A binder for this carrier domain-containing protein faces a chemically mixed site. Helices and loops set aliphatic and aromatic side chains among amides, hydroxyls and charged groups, so covering the nonpolar surface risks burying polar atoms without partners.

Target sequence: MGLDTVELVICIEKEFAIHIADQDAAQIFTVGQLCAYIELCQFTAHGFAVASQDSIYRRVVQILVGEFGIPAKKINRSARFIDDLGLD

Starting nanobody: EVQLVESGGGLVQTGGSLRLSCTASGSISSFVEMGWYRQVPGTQYELVAGILDNGLAVYEDSVKGRFTISRDNAKNTLYLQMNSLKPEDTGMYYCAGEQYDSDPASWGQGTQVTVSS

Folding the sequences together gives this model.
Amino acid sequence: MGLDTVELVICIEKEFAIHIADQDAAQIFTVGQLCAYIELCQFTAHGFAVASQDSIYRRVVQILVGEFGIPAKKINRSARFIDDLGLD
Amino acid sequence: EVQLVESGGGLVQTGGSLRLSCTASGSISSFVEMGWYRQVPGTQYELVAGILDNGLAVYEDSVKGRFTISRDNAKNTLYLQMNSLKPEDTGMYYCAGEQYDSDPASWGQGTQVTVSS
């Protein structure tokens, strides 16, 4: 995980009010994996998913576009943060 | 649409073990996430354990160290190994899987787990 990946983790933790352990973050490589992980964490924190999967995805895209300047057209659930989206 | 069928539930004494299986009608490699959920009637579903397509697992605190989730893509099967069972683990256990946003989540019919004191 590069510096931008660490900043992404912090943005996600703030947005979704969750904690992402460093060992878990190191194993999350795609946008889809991140969204799935967020949903699982919301289940453990609240006993049910607070946000729909669509809502989680849209909010992650907004962070990637707004905070990291990534063109929305590059973003899909299969996109890899480093290889496809250029995050370090 | 992928169909999920749970099995392996039953009656077991406190301290016992069970292994739940969830067999899919198609490939589970397309699921970015699969998980086991449980419910006691009149309560909300709670996540027991979830696993990503790369093997990253997340557990409810009350089952950590006792339960192990795993997936075998070659057999299109999700497993939950449940050890050191407690009466509090009693409930209906459901297998669920999620693909990409455009597909609805797939859920099984449930399998009953009853842990006697």

Residues are numbered sequentially along each chain, not by an antibody scheme. Structures and binding changes alike come from a model's prediction of each complex, and none is measured. Each mutant is built on, and compared with, the best design so far, the incumbent.

## Mutant 1: N54S

Asn54, in the binder's CDR2, hydrogen-bonds to the backbone of the target's Gln27. Replacing it with serine brings a large predicted gain, and this mutant becomes the incumbent. Ser54 keeps the bond and also packs against the target's Phe29, while binder Tyr100 gains hydrogen bonds to target Thr30 and Gln33. The shorter side chain may let the loops seat better.

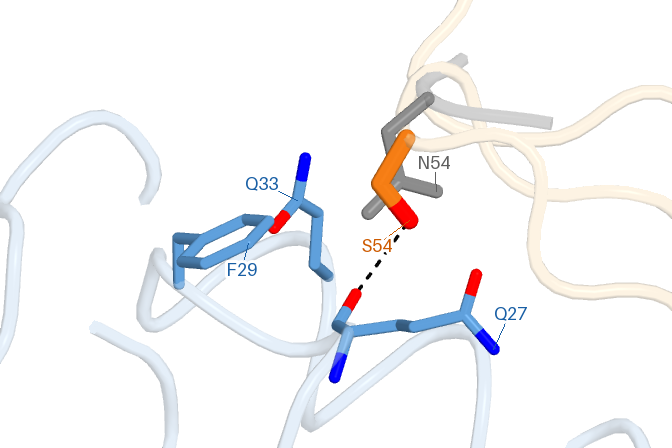
N54S near target Gln27, Phe29 and Gln33, with the old side chain gray, the new one orange and target residues blue. The close-ups each come from a single predicted structure, whose polar contacts are dashed; a bond that most other predictions lack is treated as absent in the text.

## Mutant 2: E98L/D103N

In CDR3, Glu98 rests against the target's Gln53 and near its like-charged Glu39, while Asp103 has no lasting contact. The pair of mutations is computed to be favorable and is carried forward. Leu98 retains the Gln53 contact, and Asn103 hydrogen-bonds to the target's Asp54. Removing two negative charges plausibly eases repulsion, although neither mutation can be credited separately.

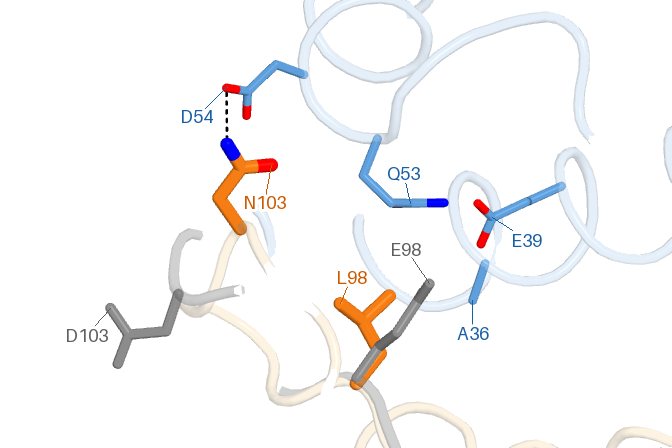
E98L/D103N with target Ala36, Glu39, Gln53 and Asp54.

## Mutant 3: V32F/G55S

Val32 in CDR1 lies against the target's Gln33, and Gly55 in CDR2 grazes its Gln27. The mutant is predicted to bind far more weakly. The model cannot place it reliably; either enlarged residue could crowd the interface.

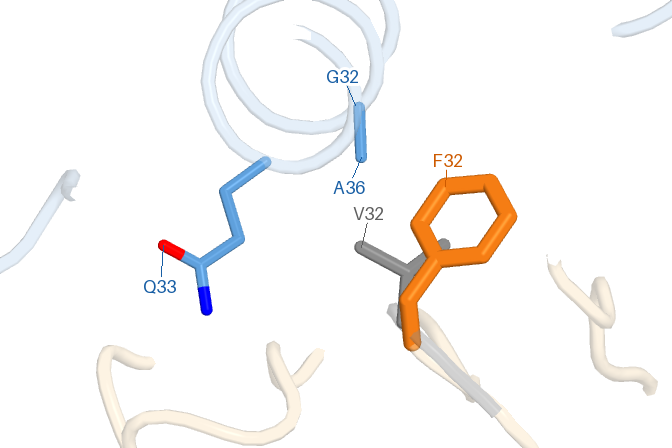
V32F with target Gly32, Gln33 and Ala36.

## Mutant 4: S54D

Aspartate replaces the serine that bonds to the target's Gln27 backbone and touches Phe29. A large predicted loss follows, with no dependable binding geometry. Unlike serine or asparagine, aspartate cannot donate a side-chain hydrogen bond, and its charge may be poorly accommodated here.

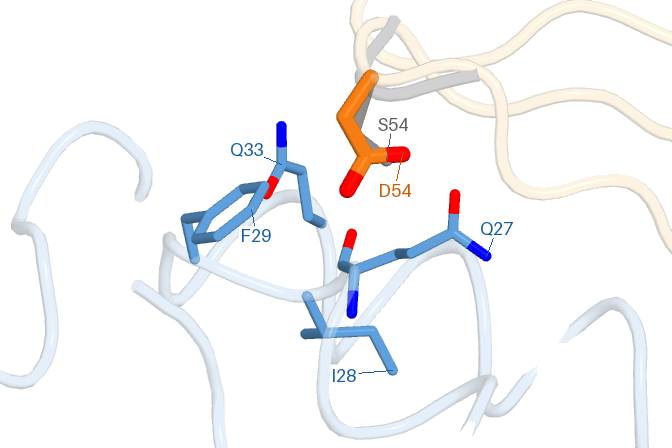
S54D laid onto the earlier design's pose, with target Gln27, Ile28, Phe29 and Gln33.

## Mutant 5: Y100D

Tyr100 in CDR3 hydrogen-bonds to the target's Thr30 and packs against Gly32, Arg77 and Ser78. Aspartate here is computed to be highly unfavorable, and the pose becomes uncertain. Although its charge could complement Arg77, it is probably too short to replace the ring's contacts.

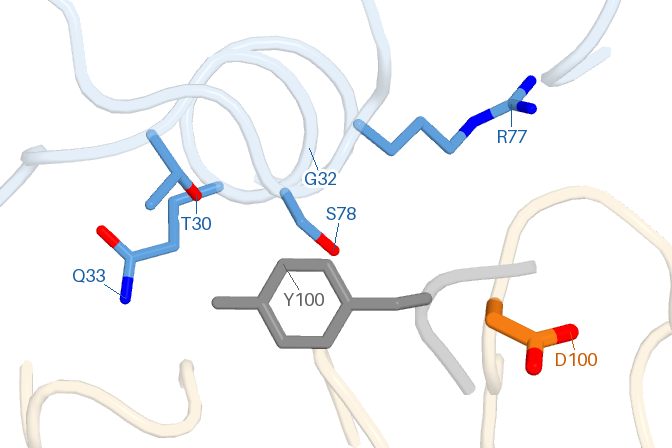
Y100D with target Thr30, Gly32, Gln33, Arg77 and Ser78.

## Mutant 6: L52Y

Leu52 in CDR2 lightly contacts the target's Gln27, Ile28, Gln33, Ala36, Tyr37 and Leu40. With tyrosine in its place, the nanobody is expected to be a much weaker binder. No reliable pose emerges, suggesting that those light contacts mark an enclosed space with little spare room.

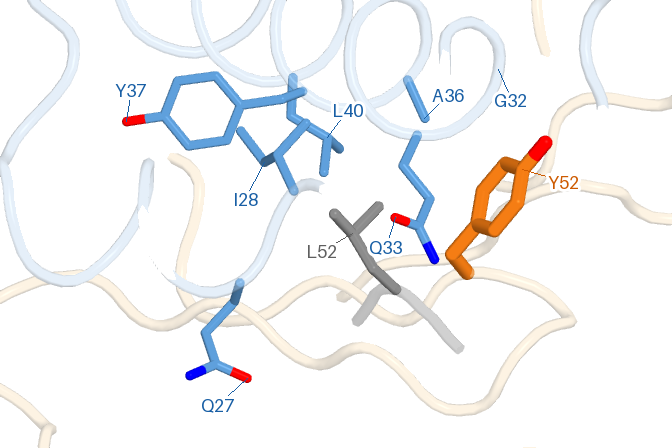
L52Y amid target Gln27, Ile28, Gln33, Ala36, Tyr37 and Leu40.

## Mutant 7: G50N/L56P

In CDR2, Gly50 just reaches the target's Leu40, and Leu56 packs against its Asp24, Gln27, Ile28 and Tyr37. The predicted loss is large, and the complex is left ill-defined. Proline could remove packing and distort the loop, or asparagine could intrude beside Leu40; the pair does not distinguish these possibilities.

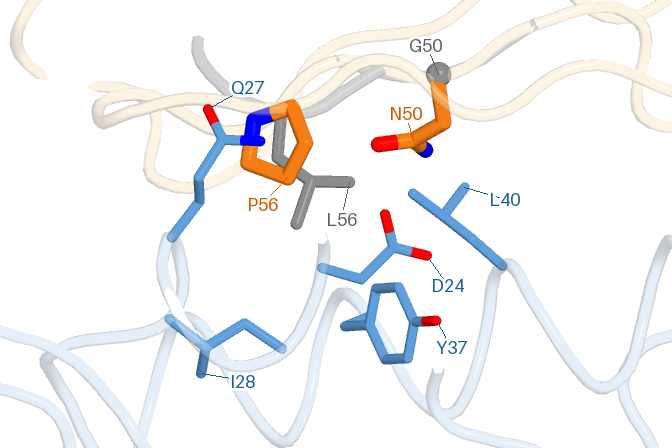
G50N/L56P laid onto the earlier design's pose, with target Asp24, Gln27, Ile28, Tyr37 and Leu40.

## Mutant 8: L52F

Phenylalanine replaces Leu52, which skirts the target's Ala36, Tyr37 and their neighbors. This mutation is computed to be strongly unfavorable, again without a trustworthy pose. Since phenylalanine lacks tyrosine's hydroxyl, the ring's bulk is the likelier difficulty in both cases.

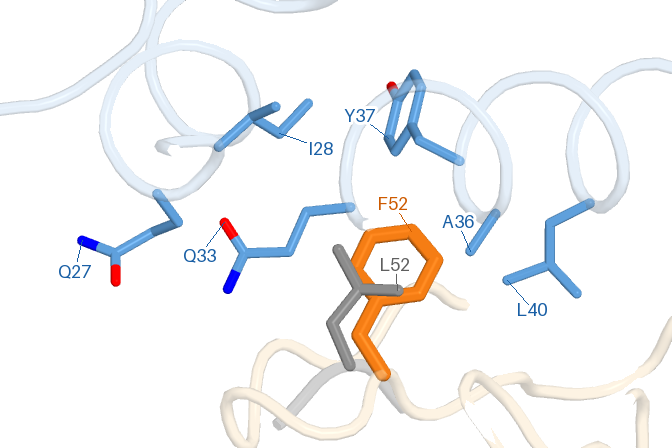
L52F amid target Gln27, Ile28, Gln33, Ala36, Tyr37 and Leu40.

## Mutant 9: L52Y/S54E

This mutant alters both Leu52, with its ring of light contacts, and Ser54, the partner of the target's Gln27 and Phe29. It is predicted to bind much more weakly and cannot be positioned with confidence. L52Y alone gives a similar result, so glutamate evidently offers no rescue, but its own effect is unknown.

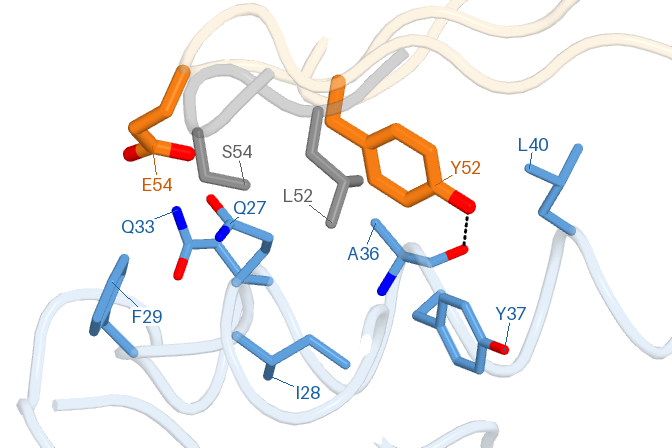
L52Y/S54E with target Gln27, Ile28, Phe29, Gln33, Ala36, Tyr37 and Leu40.

## Mutant 10: D53M

Asp53 in CDR2 hydrogen-bonds to the target's Gln33. Methionine produces a large predicted loss and an unresolved binding mode. Its long, nonpolar side chain is presumably a poor partner for the glutamine amide.

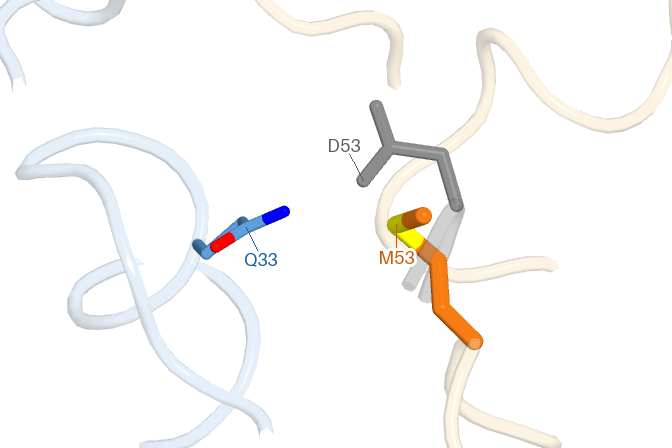
D53M beside target Gln33.

## Mutant 11: Y59N

Tyr59 in CDR2 makes only glancing contact with the target's Thr44. The asparagine mutant is expected to be a weaker binder. Asn59 touches Thr44 just as lightly, so the contacts do not explain the loss.

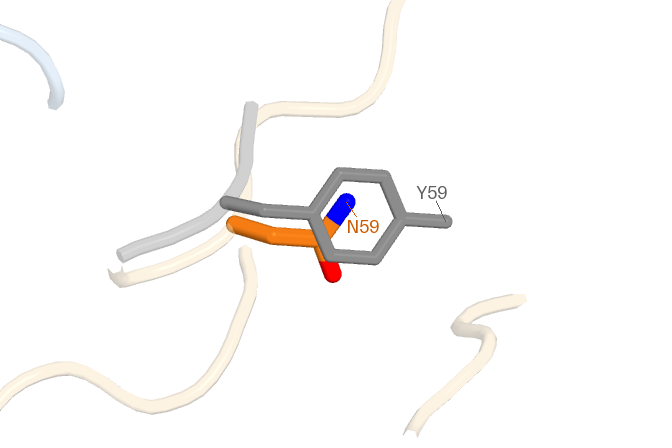
Y59N, with no target residue close enough to be drawn.

## Mutant 12: Y100L

Leucine replaces the tyrosine that spans the target's Thr30, Gly32, Arg77 and Ser78. The mutant is predicted to bind far more weakly. Leu100 keeps only the Arg77 packing, and binder Glu33 lies near the like-charged target Glu39. Hydrophobicity alone seems unable to replace tyrosine's reach and hydroxyl.

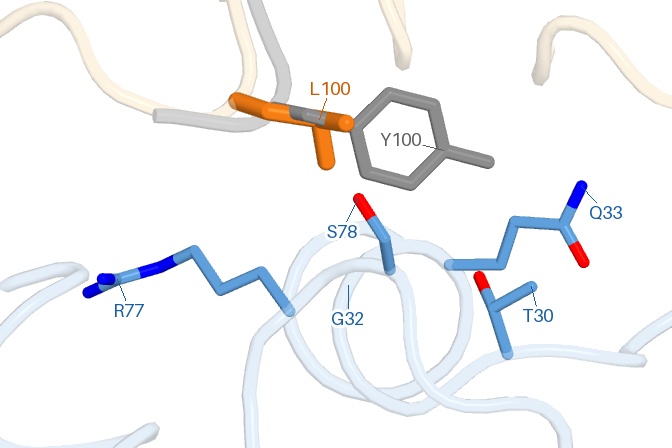
Y100L with target Thr30, Gly32, Gln33, Arg77 and Ser78.

## Mutant 13: G55T

Gly55, at the edge of the target's Gln27, becomes threonine. The change is computed to be very unfavorable. Thr55 adds no contact, binder Tyr100 loses its bond to target Thr30, and binder Glu33 approaches target Glu39. The CDR2 turn may need glycine's backbone freedom, which could also bear on V32F/G55S.

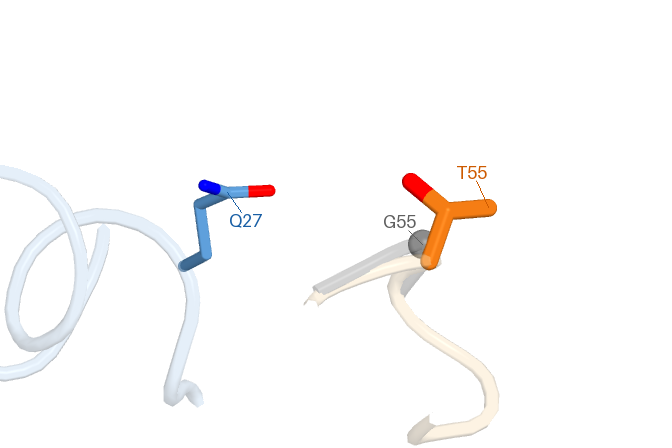
G55T beside target Gln27.

## Mutant 14: L56H

Histidine is introduced where Leu56 meets the target's Asp24, Gln27, Ile28 and Tyr37. The result is a large predicted loss, with no settled placement on the target. A flat, polar ring probably fits against Ile28 and Tyr37 less well than leucine does.

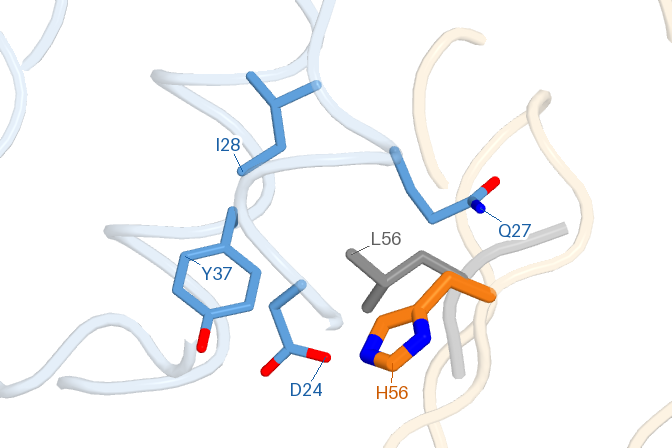
L56H with target Asp24, Gln27, Ile28 and Tyr37.

## Mutant 15: A105K

Ala105 in CDR3 has no persistent contact with the target. The lysine mutant is predicted to bind more tightly and becomes the incumbent. Lys105 forms a salt bridge with the target's Glu39. Binder Glu33 also lies near Glu39 again, but the new positive charge plausibly offsets that repulsion.

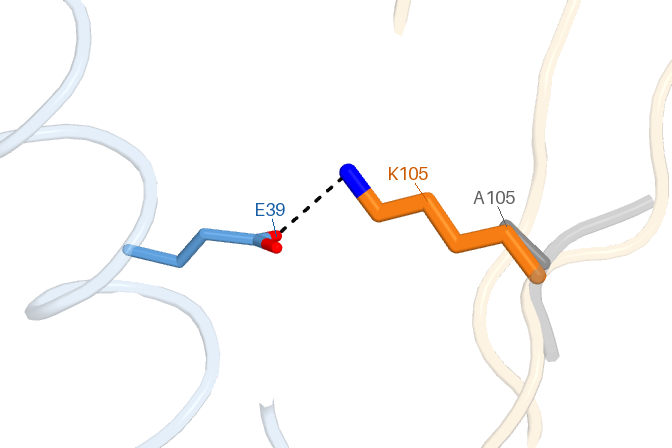
A105K beside target Glu39.

## Mutant 16: V32D/V58W

Val32 contacts the target's Gly32 and Gln33, while Val58 in CDR2 sits against its Tyr37 and Leu40. Together, the mutations are expected to give a much weaker binder, whose pose is uncertain. Either a partly buried charge or an oversized ring could be responsible.

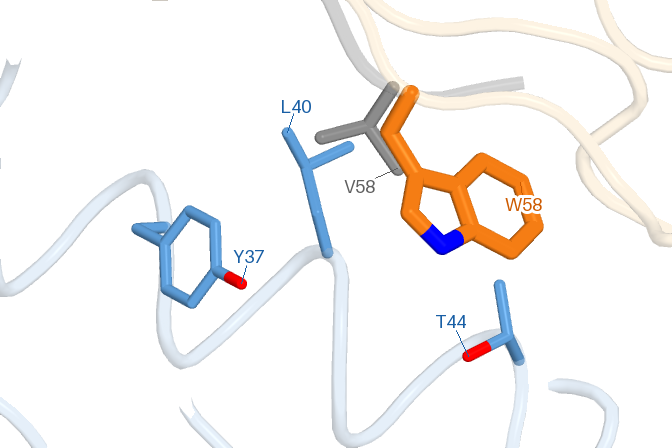
V58W with target Tyr37, Leu40 and Thr44.

## Mutant 17: Y100E

In the incumbent, Tyr100 hydrogen-bonds to the target's Thr30 and Gln33 and packs against Arg77 and Ser78. Glutamate is computed to be unfavorable, though less severely than aspartate or leucine on the previous incumbent. Glu100 makes only a hydrogen bond to Ser78. Its length and polarity may allow partial compensation, but none of these replacements reproduces tyrosine's combination of packing and hydrogen bonding.

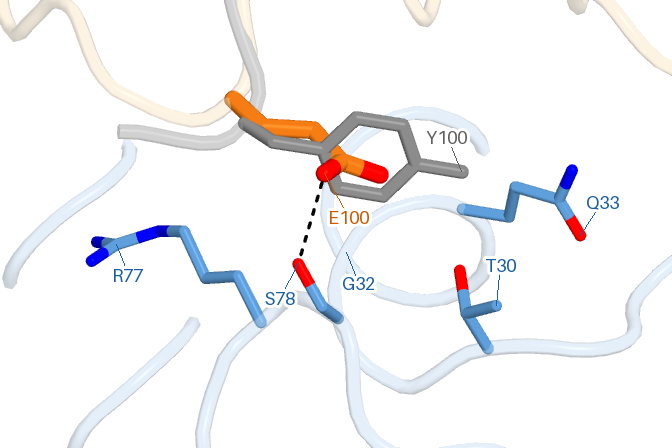
Y100E with target Thr30, Gly32, Gln33, Arg77 and Ser78.

## The resulting design

The best design is mutant 15, carrying N54S/E98L/D103N/A105K. It is predicted to bind far more tightly than the starting nanobody, with a confidently modelled interface in which binder Asn103 now hydrogen-bonds to the target's Arg77.

Final sequence: EVQLVESGGGLVQTGGSLRLSCTASGSISSFVEMGWYRQVPGTQYELVAGILDSGLAVYEDSVKGRFTISRDNAKNTLYLQMNSLKPEDTGMYYCAGLQYDSNPKSWGQGTQVTVSS

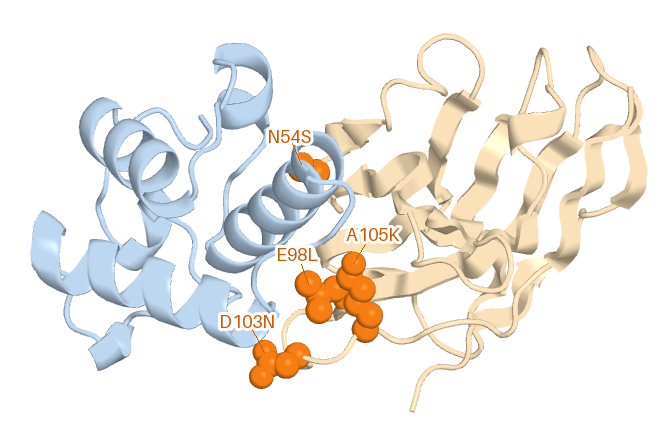
The whole final complex, with the target pale blue, the binder pale orange and side chains that differ from the start as orange spheres.

## What the target asks of a binder

The predictions favor a compact CDR2 against the target's helices. Binder Leu52, Leu56 and Val58 supply aliphatic packing around target Ile28, Ala36, Tyr37 and Leu40. Between them, binder position 53 suits a polar partner for target Gln33, position 54 a small, neutral residue that bonds to the target's Gln27 backbone, and position 55 glycine. Binder Val32 covers target Gly32 and Gln33, and the framework's Tyr37 and Leu47, never mutated here, cover target Phe43.

In CDR3, the predictions favor tyrosine at 100, linking the target's Thr30 and Gln33 to its Arg77 and Ser78. They also favor less negative charge facing target Glu39 and Asp54, with Leu98 and Asn103 as a pair and lysine at 105.

They argue against aromatic rings at binder position 52, methionine at 53, aspartate at 54, threonine at 55, histidine at 56, asparagine at 59, and acidic or aliphatic substitutes for Tyr100.